Side-chain edits in a nanobody against quinol monooxygenase YgiN

Our target is the bacterial quinol monooxygenase YgiN: MYGLIGKMTAQVGKRDALAAILVDGVAGMPGCLSYVVANDPASADTIWITEVWESKQAHAASLSLPSVRDAITRGRPLIAAMERVAETIPVGGSGLGAK

Our starting binder is this nanobody: QLQLVETGGGLVKPGGSLRLSCVVSGFDLSGYYMAWVRQAPGKELEWVSSIIAELGFTYYEDSVKGRFTISTDNAKNTLYLQMSSLKPEDTAVYYCARATGRRTNYQYWGQGTQVTVSS

Folding the sequences together gives this model.
Amino acid sequence: MYGLIGKMTAQVGKRDALAAILVDGVAGMPGCLSYVVANDPASADTIWITEVWESKQAHAASLSLPSVRDAITRGRPLIAAMERVAETIPVGGSGLGAK
Amino acid sequence: QLQLVETGGGLVKPGGSLRLSCVVSGFDLSGYYMAWVRQAPGKELEWVSSIIAELGFTYYEDSVKGRFTISTDNAKNTLYLQMSSLKPEDTAVYYCARATGRRTNYQYWGQGTQVTVSS
């Protein structure tokens, strides 16, 4: 398993729009076990993203999916900053989807 | 241990070209904002260009747009700046940096490489 913890800062006033694009764009991704988009309660412009994938290769392949490319294109002008906070090796957990 | 090492600087005549390289170790550069930043003698730092490679986003300061091209070779974990149509005003030390914004919040820096554009 391959995990990512990331943070995005939206352009001022654009956090809700950016979050909606992210949630819509990640539906039905092969090899995605979990993808959670969350608002930071202490910062009005900050979004947290936590991801769990079957493999690093499954995550890399997702960046070429048409729905993901469309979300990246629509999200680009709304992103002021982003940081990959951690790469992780998930060992399991509750609520991980997939078969 | 994170390391960014710039090379490729030198002396070039106006109108010439150079390619700067930045070899990155300790992290996968494709998932981050990577930037070129320069400092001319006696001047403040100036953002030049940024890329976030896995998303395909590139950005350029207005005075270099059309003359400079930022790119990466992800397999070599290396950042490039192809500079063409060089002007004396481009004379500076050029730094490779990792950032959290397009042109802000620089977390890690290289030691820089000198570019001199002179007759």

Nothing here is measured in a lab; every structure and outcome is a computed prediction.

Trial 1. We begin with F57Y, numbering sequentially along each chain. The binder's Phe57, in CDR2, rests against the target's Ile72 and Arg76. The variant scores below the start, which remains the running best. It cannot be placed confidently on the target; perhaps the added hydroxyl suits this largely nonpolar contact poorly.

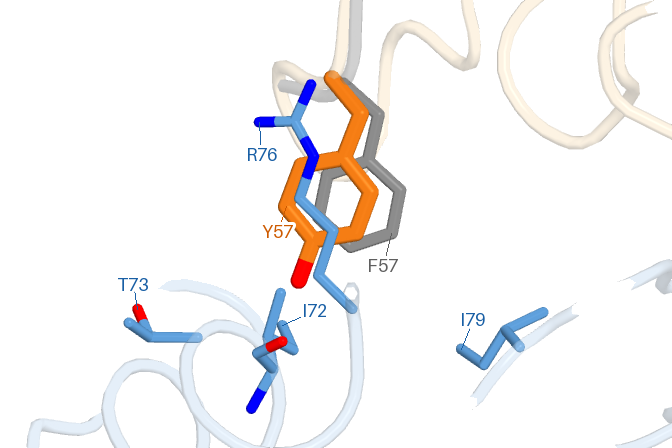
F57Y overlaid on the earlier pose near target Ile72 and Arg76, with the old side chain gray, the new one orange and target residues blue. These views use one predicted model apiece and draw its polar contacts as dashes; the text follows the consensus of the predictions, so the two can differ.

Trial 2. Next comes Y32F+Y59W. The binder's Tyr32, in CDR1, lies against target Arg84, while its Tyr59 both touches and hydrogen-bonds to target Arg76. The pair is expected to hurt, and no reliable pose emerges. Each edit removes a hydroxyl, so lost hydrogen bonding is plausible, but we cannot blame either alone.

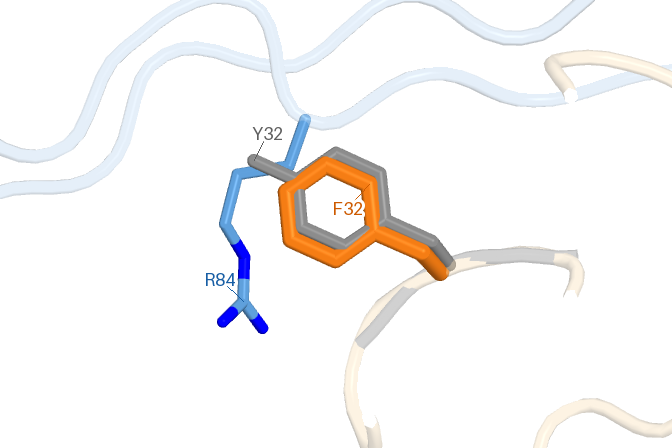
Y32F beside target Arg84.

Trial 3. In G31D+Y32D+T58Y, the binder's Gly31 grazes target Arg84, Tyr32 leans on that same arginine, and Thr58 makes a backbone hydrogen bond with target Arg76. The combination ranks lower, with its placement uncertain. Any attraction between the new carboxylates and the arginine apparently fails to offset the other changes.

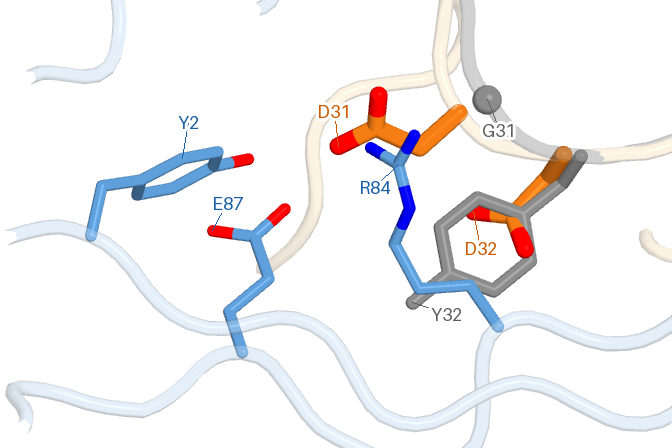
G31D+Y32D near target Tyr2, Arg84 and Glu87.

Trial 4. Y32G alone removes the binder side chain that lies against target Arg84. This is predicted to be harmful. There is no dependable pose to inspect, but the ring probably supplies useful contact, and glycine may also loosen the loop.

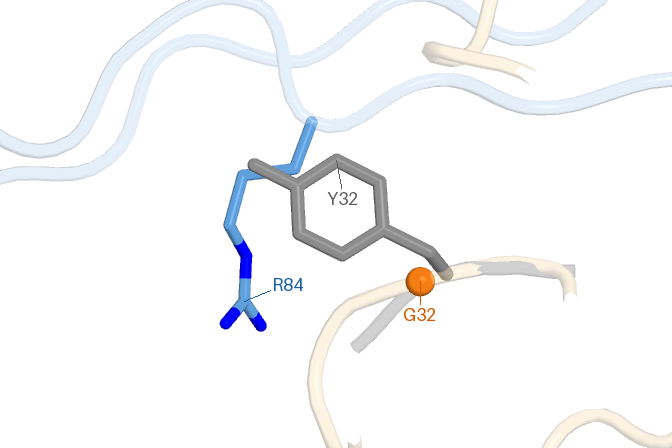
Y32G beside target Arg84.

Trial 5. Y32E trades the same binder ring for a negative charge near target Arg84. It scores below the running best and leaves the pose unresolved. A salt bridge is chemically conceivable, yet this position seems better served by tyrosine, whose broad face can lie along an arginine.

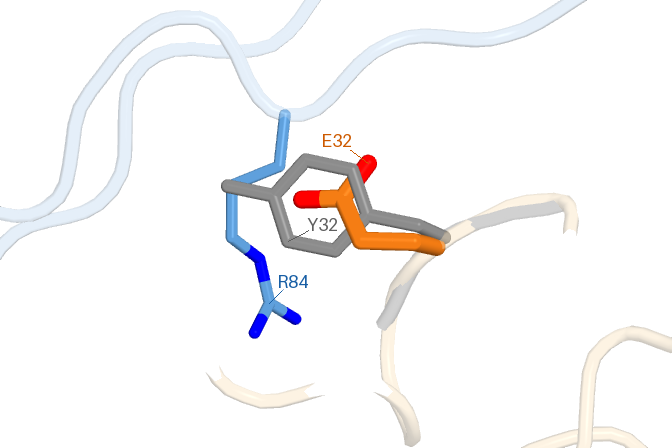
Y32E beside target Arg84.

Trial 6. Now take E54S+G101V. The binder's Glu54 touches target Leu63 and forms a salt bridge with Arg84; its Gly101, in CDR3, just brushes target Ala80 and Ala81. The variant ranks lower and has no convincing placement. Serine cannot keep the salt bridge, and branched valine might crowd the target, so either could be responsible.

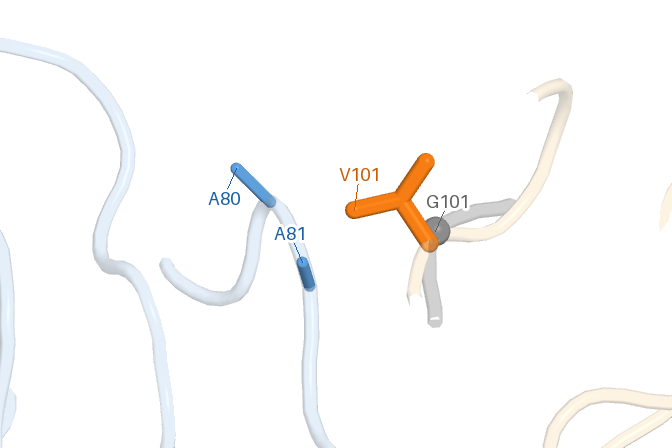
G101V near target Ala80 and Ala81.

Trial 7. G56D+F57Y changes binder Gly56, which skims target Arg76, along with the ring resting on target Ile72 and Arg76. Together they are expected to hurt, and the pose is uncertain. Placing an acid near the arginine does not rescue the tyrosine edit from trial 1.

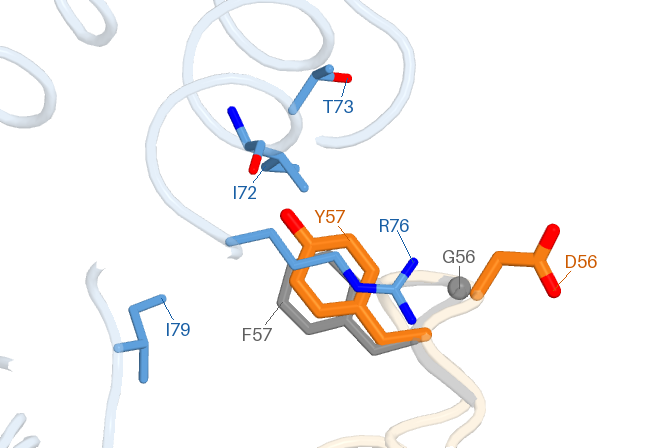
G56D+F57Y near target Ile72, Arg76 and Ile79.

Trial 8. With F57I+T58W, we replace that binder ring again, plus Thr58, which has the backbone hydrogen bond with target Arg76. The result scores below the running best, without a trustworthy pose. Isoleucine may cover the target helix less well than a ring, or tryptophan may be too bulky next door.

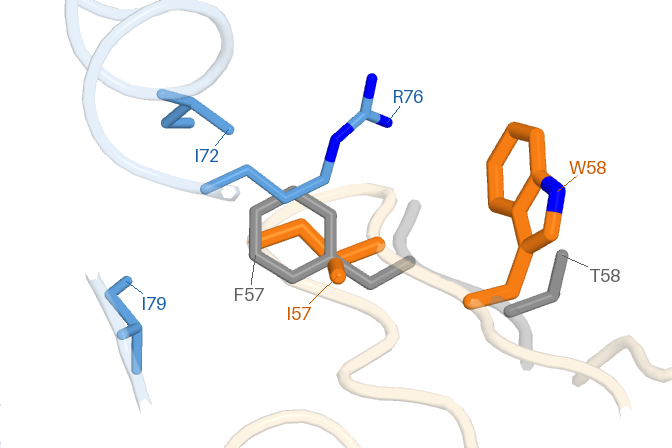
F57I+T58W near target Ile72, Arg76 and Ile79.

Trial 9. I52F puts a ring where the binder's Ile52 meets target Met82. It ranks higher and becomes the running best. Binder Phe52 keeps that contact, and nearby Phe57 now reaches Met82 as well. Methionine pairs well with aromatic rings, and a flat side chain here may help CDR2 settle around it.

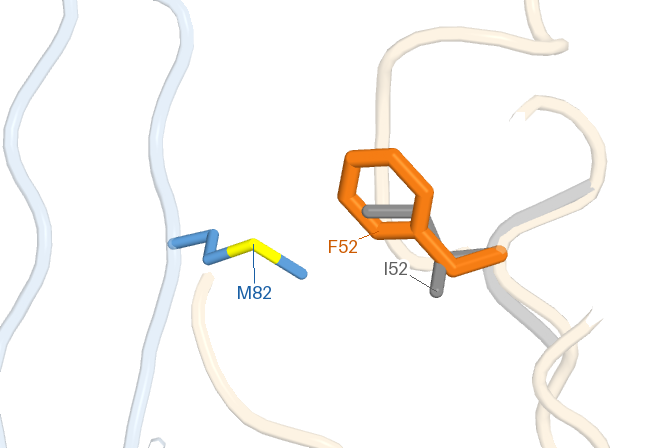
I52F beside target Met82.

Trial 10. Carrying I52F forward, we come to F57M+T58D+G101K. Binder Phe57 covers target Ile72, Arg76 and Met82, Thr58 has its backbone bond with Arg76, and Gly101 grazes target Ala80 and Ala81. The set is predicted to be harmful. The binder shifts: Met57 touches target Arg76 and Ile79, Asp58 has no lasting partner, and Lys101 meets target Glu83. Binder residues 31 to 33 gain hydrogen bonds, but Asp28 loses its salt bridge to target Lys56, Leu55 leaves target Ile72, and Tyr59 loses its hydrogen bond to Arg76. Those losses probably outweigh the gains.

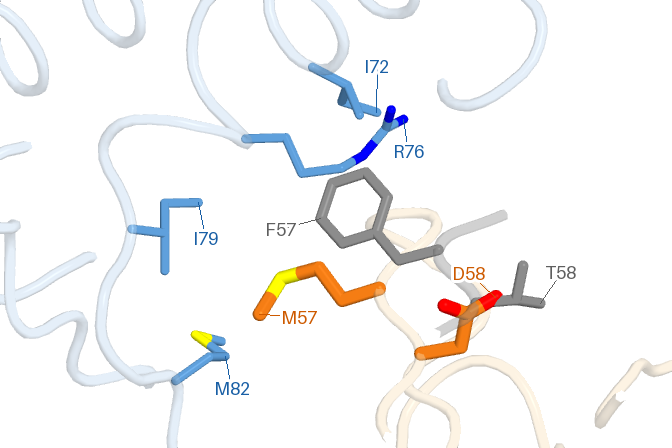
F57M+T58D near target Ile72, Arg76, Ile79 and Met82.

Trial 11. Consider G31D+A99M+T100L. The binder's Gly31 and Ala99 lightly touch target Arg84 and Met82, respectively. Its Thr100 hydrogen-bonds backbone to backbone with Met82 and rests on target Glu83. This variant ranks far lower and cannot be placed reliably. Larger CDR3 side chains might disrupt that backbone pairing, though the aspartate may contribute too.

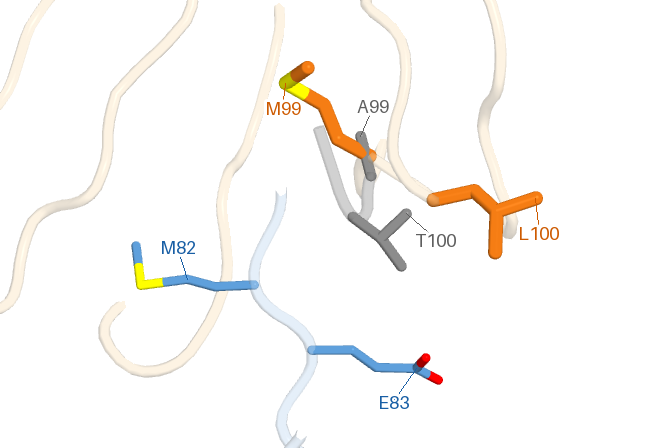
A99M+T100L near target Met82 and Glu83.

Trial 12. E54Y replaces only the binder glutamate that touches target Leu63 and pairs with Arg84. It scores far below the running best, and no credible pose remains. Losing the negative charge is a likely cause, consistent with trial 6, although tyrosine's bulk could add to the cost.

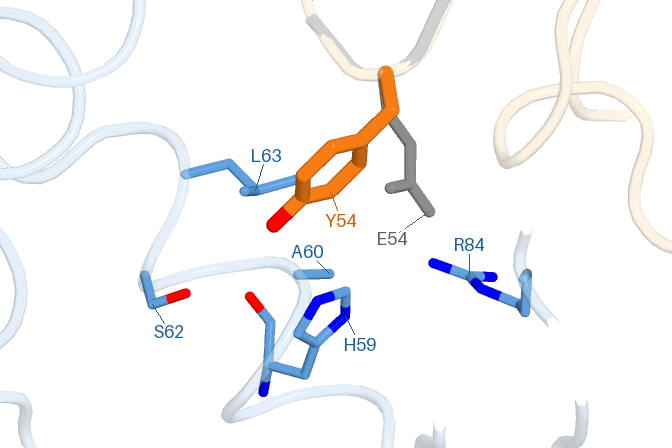
E54Y near target His59, Leu63 and Arg84.

Trial 13. D28L+G31Y+Y59R alters three binder contacts: Asp28's salt bridge with target Lys56, Gly31's faint touch on target Arg84, and Tyr59's hold on target Arg76. The edits are expected to hurt badly, with the placement left in doubt. Leucine cannot form the bridge, and the new arginine may repel Arg76, but their effects are not separated.

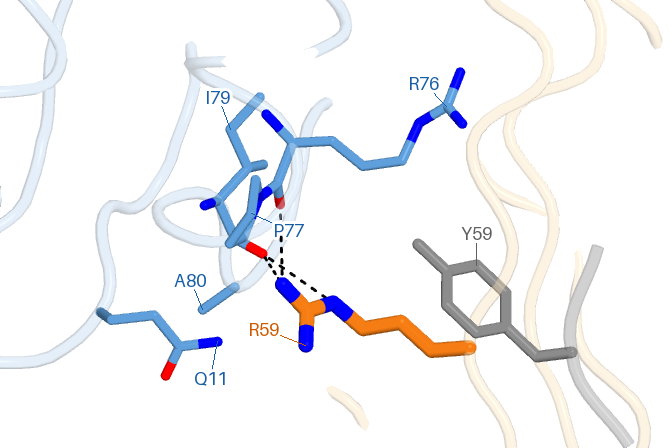
Y59R near target Arg76, Pro77 and Ile79.

Trial 14. Y33L+F52V+Y59Q exchanges three binder rings. Tyr33 sits against target Ala81 and Met82, Phe52 against Met82, and Tyr59 against Arg76. The change is predicted to be very harmful and yields no dependable pose. Smaller side chains plausibly leave the methionine and arginine poorly covered.

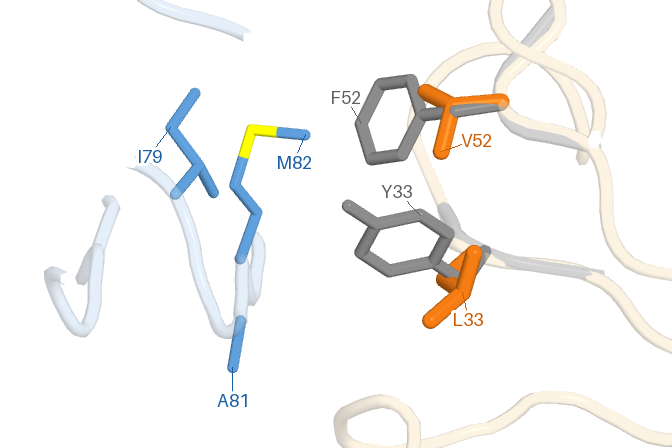
Y33L+F52V near target Ile79, Ala81 and Met82.

Trial 15. F57W+G101A enlarges the binder ring on target Ile72, Arg76 and Met82, and adds a methyl where Gly101 skims target Ala80 and Ala81. The pair scores above the running best, so both edits carry forward. Trp57 retains those contacts and reaches target Ile79, while Ala101 settles against Ala81. Both may fill spare room, and we cannot divide the credit.

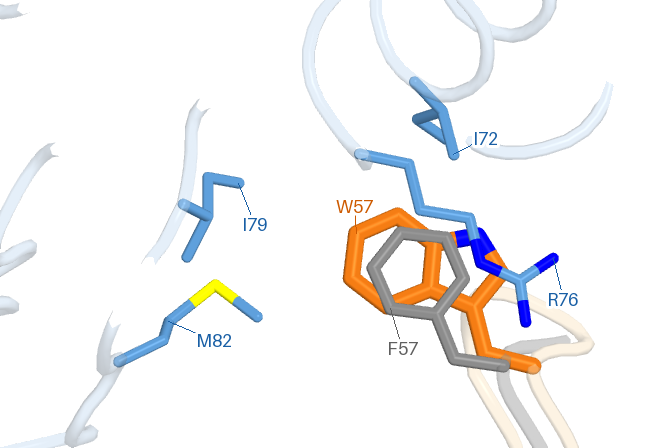
F57W near target Ile72, Arg76, Ile79 and Met82.

Trial 16. We turn to F52H+R102P+Y106F. Binder Phe52 lies against target Met82, whereas Arg102 and Tyr106 in CDR3 have no consistent target contact. The trio is predicted to be helpful and joins the running best. His52 now only grazes Met82, Pro102 brushes target Ala80, and Phe106 still lacks a steady partner. These contacts do not explain the gain; proline might stiffen the loop, but that is conjecture.

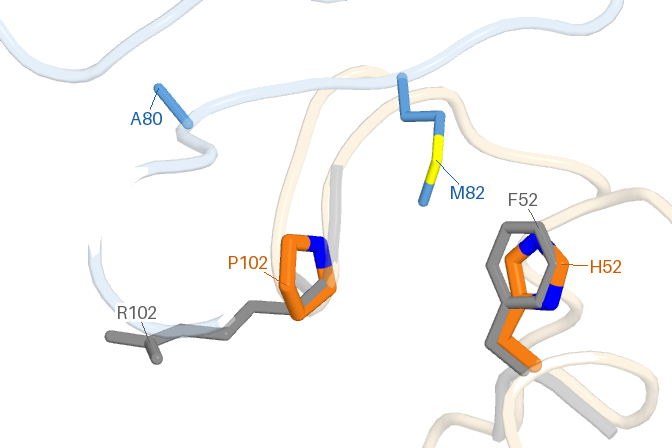
F52H+R102P near target Ala80 and Met82.

Trial 17. E54Y+T100G revisits binder Glu54, which contacts target Leu63 and Arg84, and binder Thr100, which contacts target Met82 and Glu83. It ranks far lower than the running best. Tyr54 still touches Leu63 and Gly100 keeps the backbone hydrogen bond, but the salt bridge and the contact with Glu83 disappear. Given trial 12, the missing bridge probably accounts for at least part of the drop.

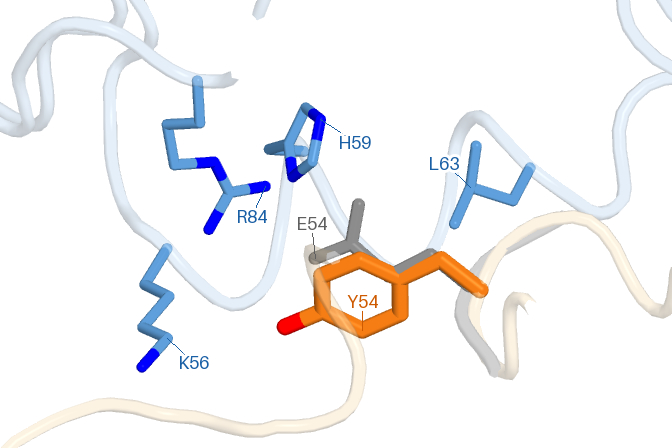
E54Y near target Lys56, His59, Leu63 and Arg84.

The overall best is the design from trial 16, which differs from the start by I52H+F57W+G101A+R102P+Y106F. It ranks far higher than the start, and its interface is predicted with moderate confidence.

Here is its sequence: QLQLVETGGGLVKPGGSLRLSCVVSGFDLSGYYMAWVRQAPGKELEWVSSIHAELGWTYYEDSVKGRFTISTDNAKNTLYLQMSSLKPEDTAVYYCARATAPRTNFQYWGQGTQVTVSS

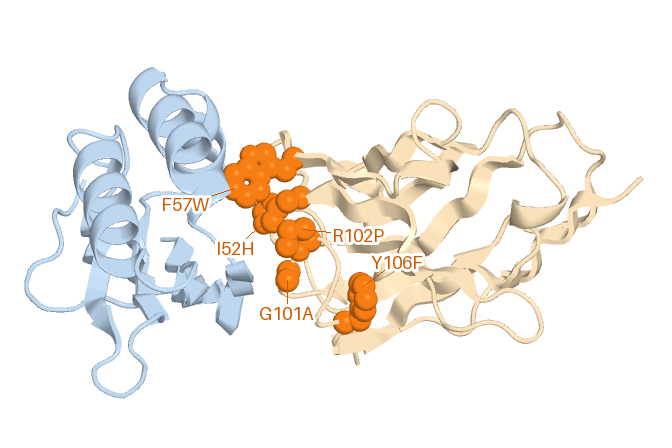
The whole final complex, with the target pale blue, the binder pale orange and side chains that differ from the start as orange spheres.

So what does this target want? Around its Ile72, Arg76 and Met82, the predictions favor broad aromatic and nonpolar side chains, supplied by the binder's Tyr33, Leu55 and Trp57, with Tyr59 hydrogen-bonding to Arg76. The higher-ranked binders also have a ring at position 52 and a small residue at 101. Proline at 102 and phenylalanine at 106 are supported only as part of a group.

For polar contacts, the predictions favor binder Glu54 and Tyr32 at target Arg84. The best design also keeps Asp28 paired with target Lys56, although it sits near the like charge of target Glu87. Along the target strand, binder Thr100 pairs with the backbone of Met82, and binder Gln107, never edited here, hydrogen-bonds to Glu83.

The clearest things to avoid in the binder, judging by single edits, are tyrosine at 54 or 57 and glycine or glutamate at 32. From combined edits, the predictions more tentatively discourage bulky residues at 99 to 101, replacing Thr58 or Tyr59, and stripping away the rings around the target's Met82.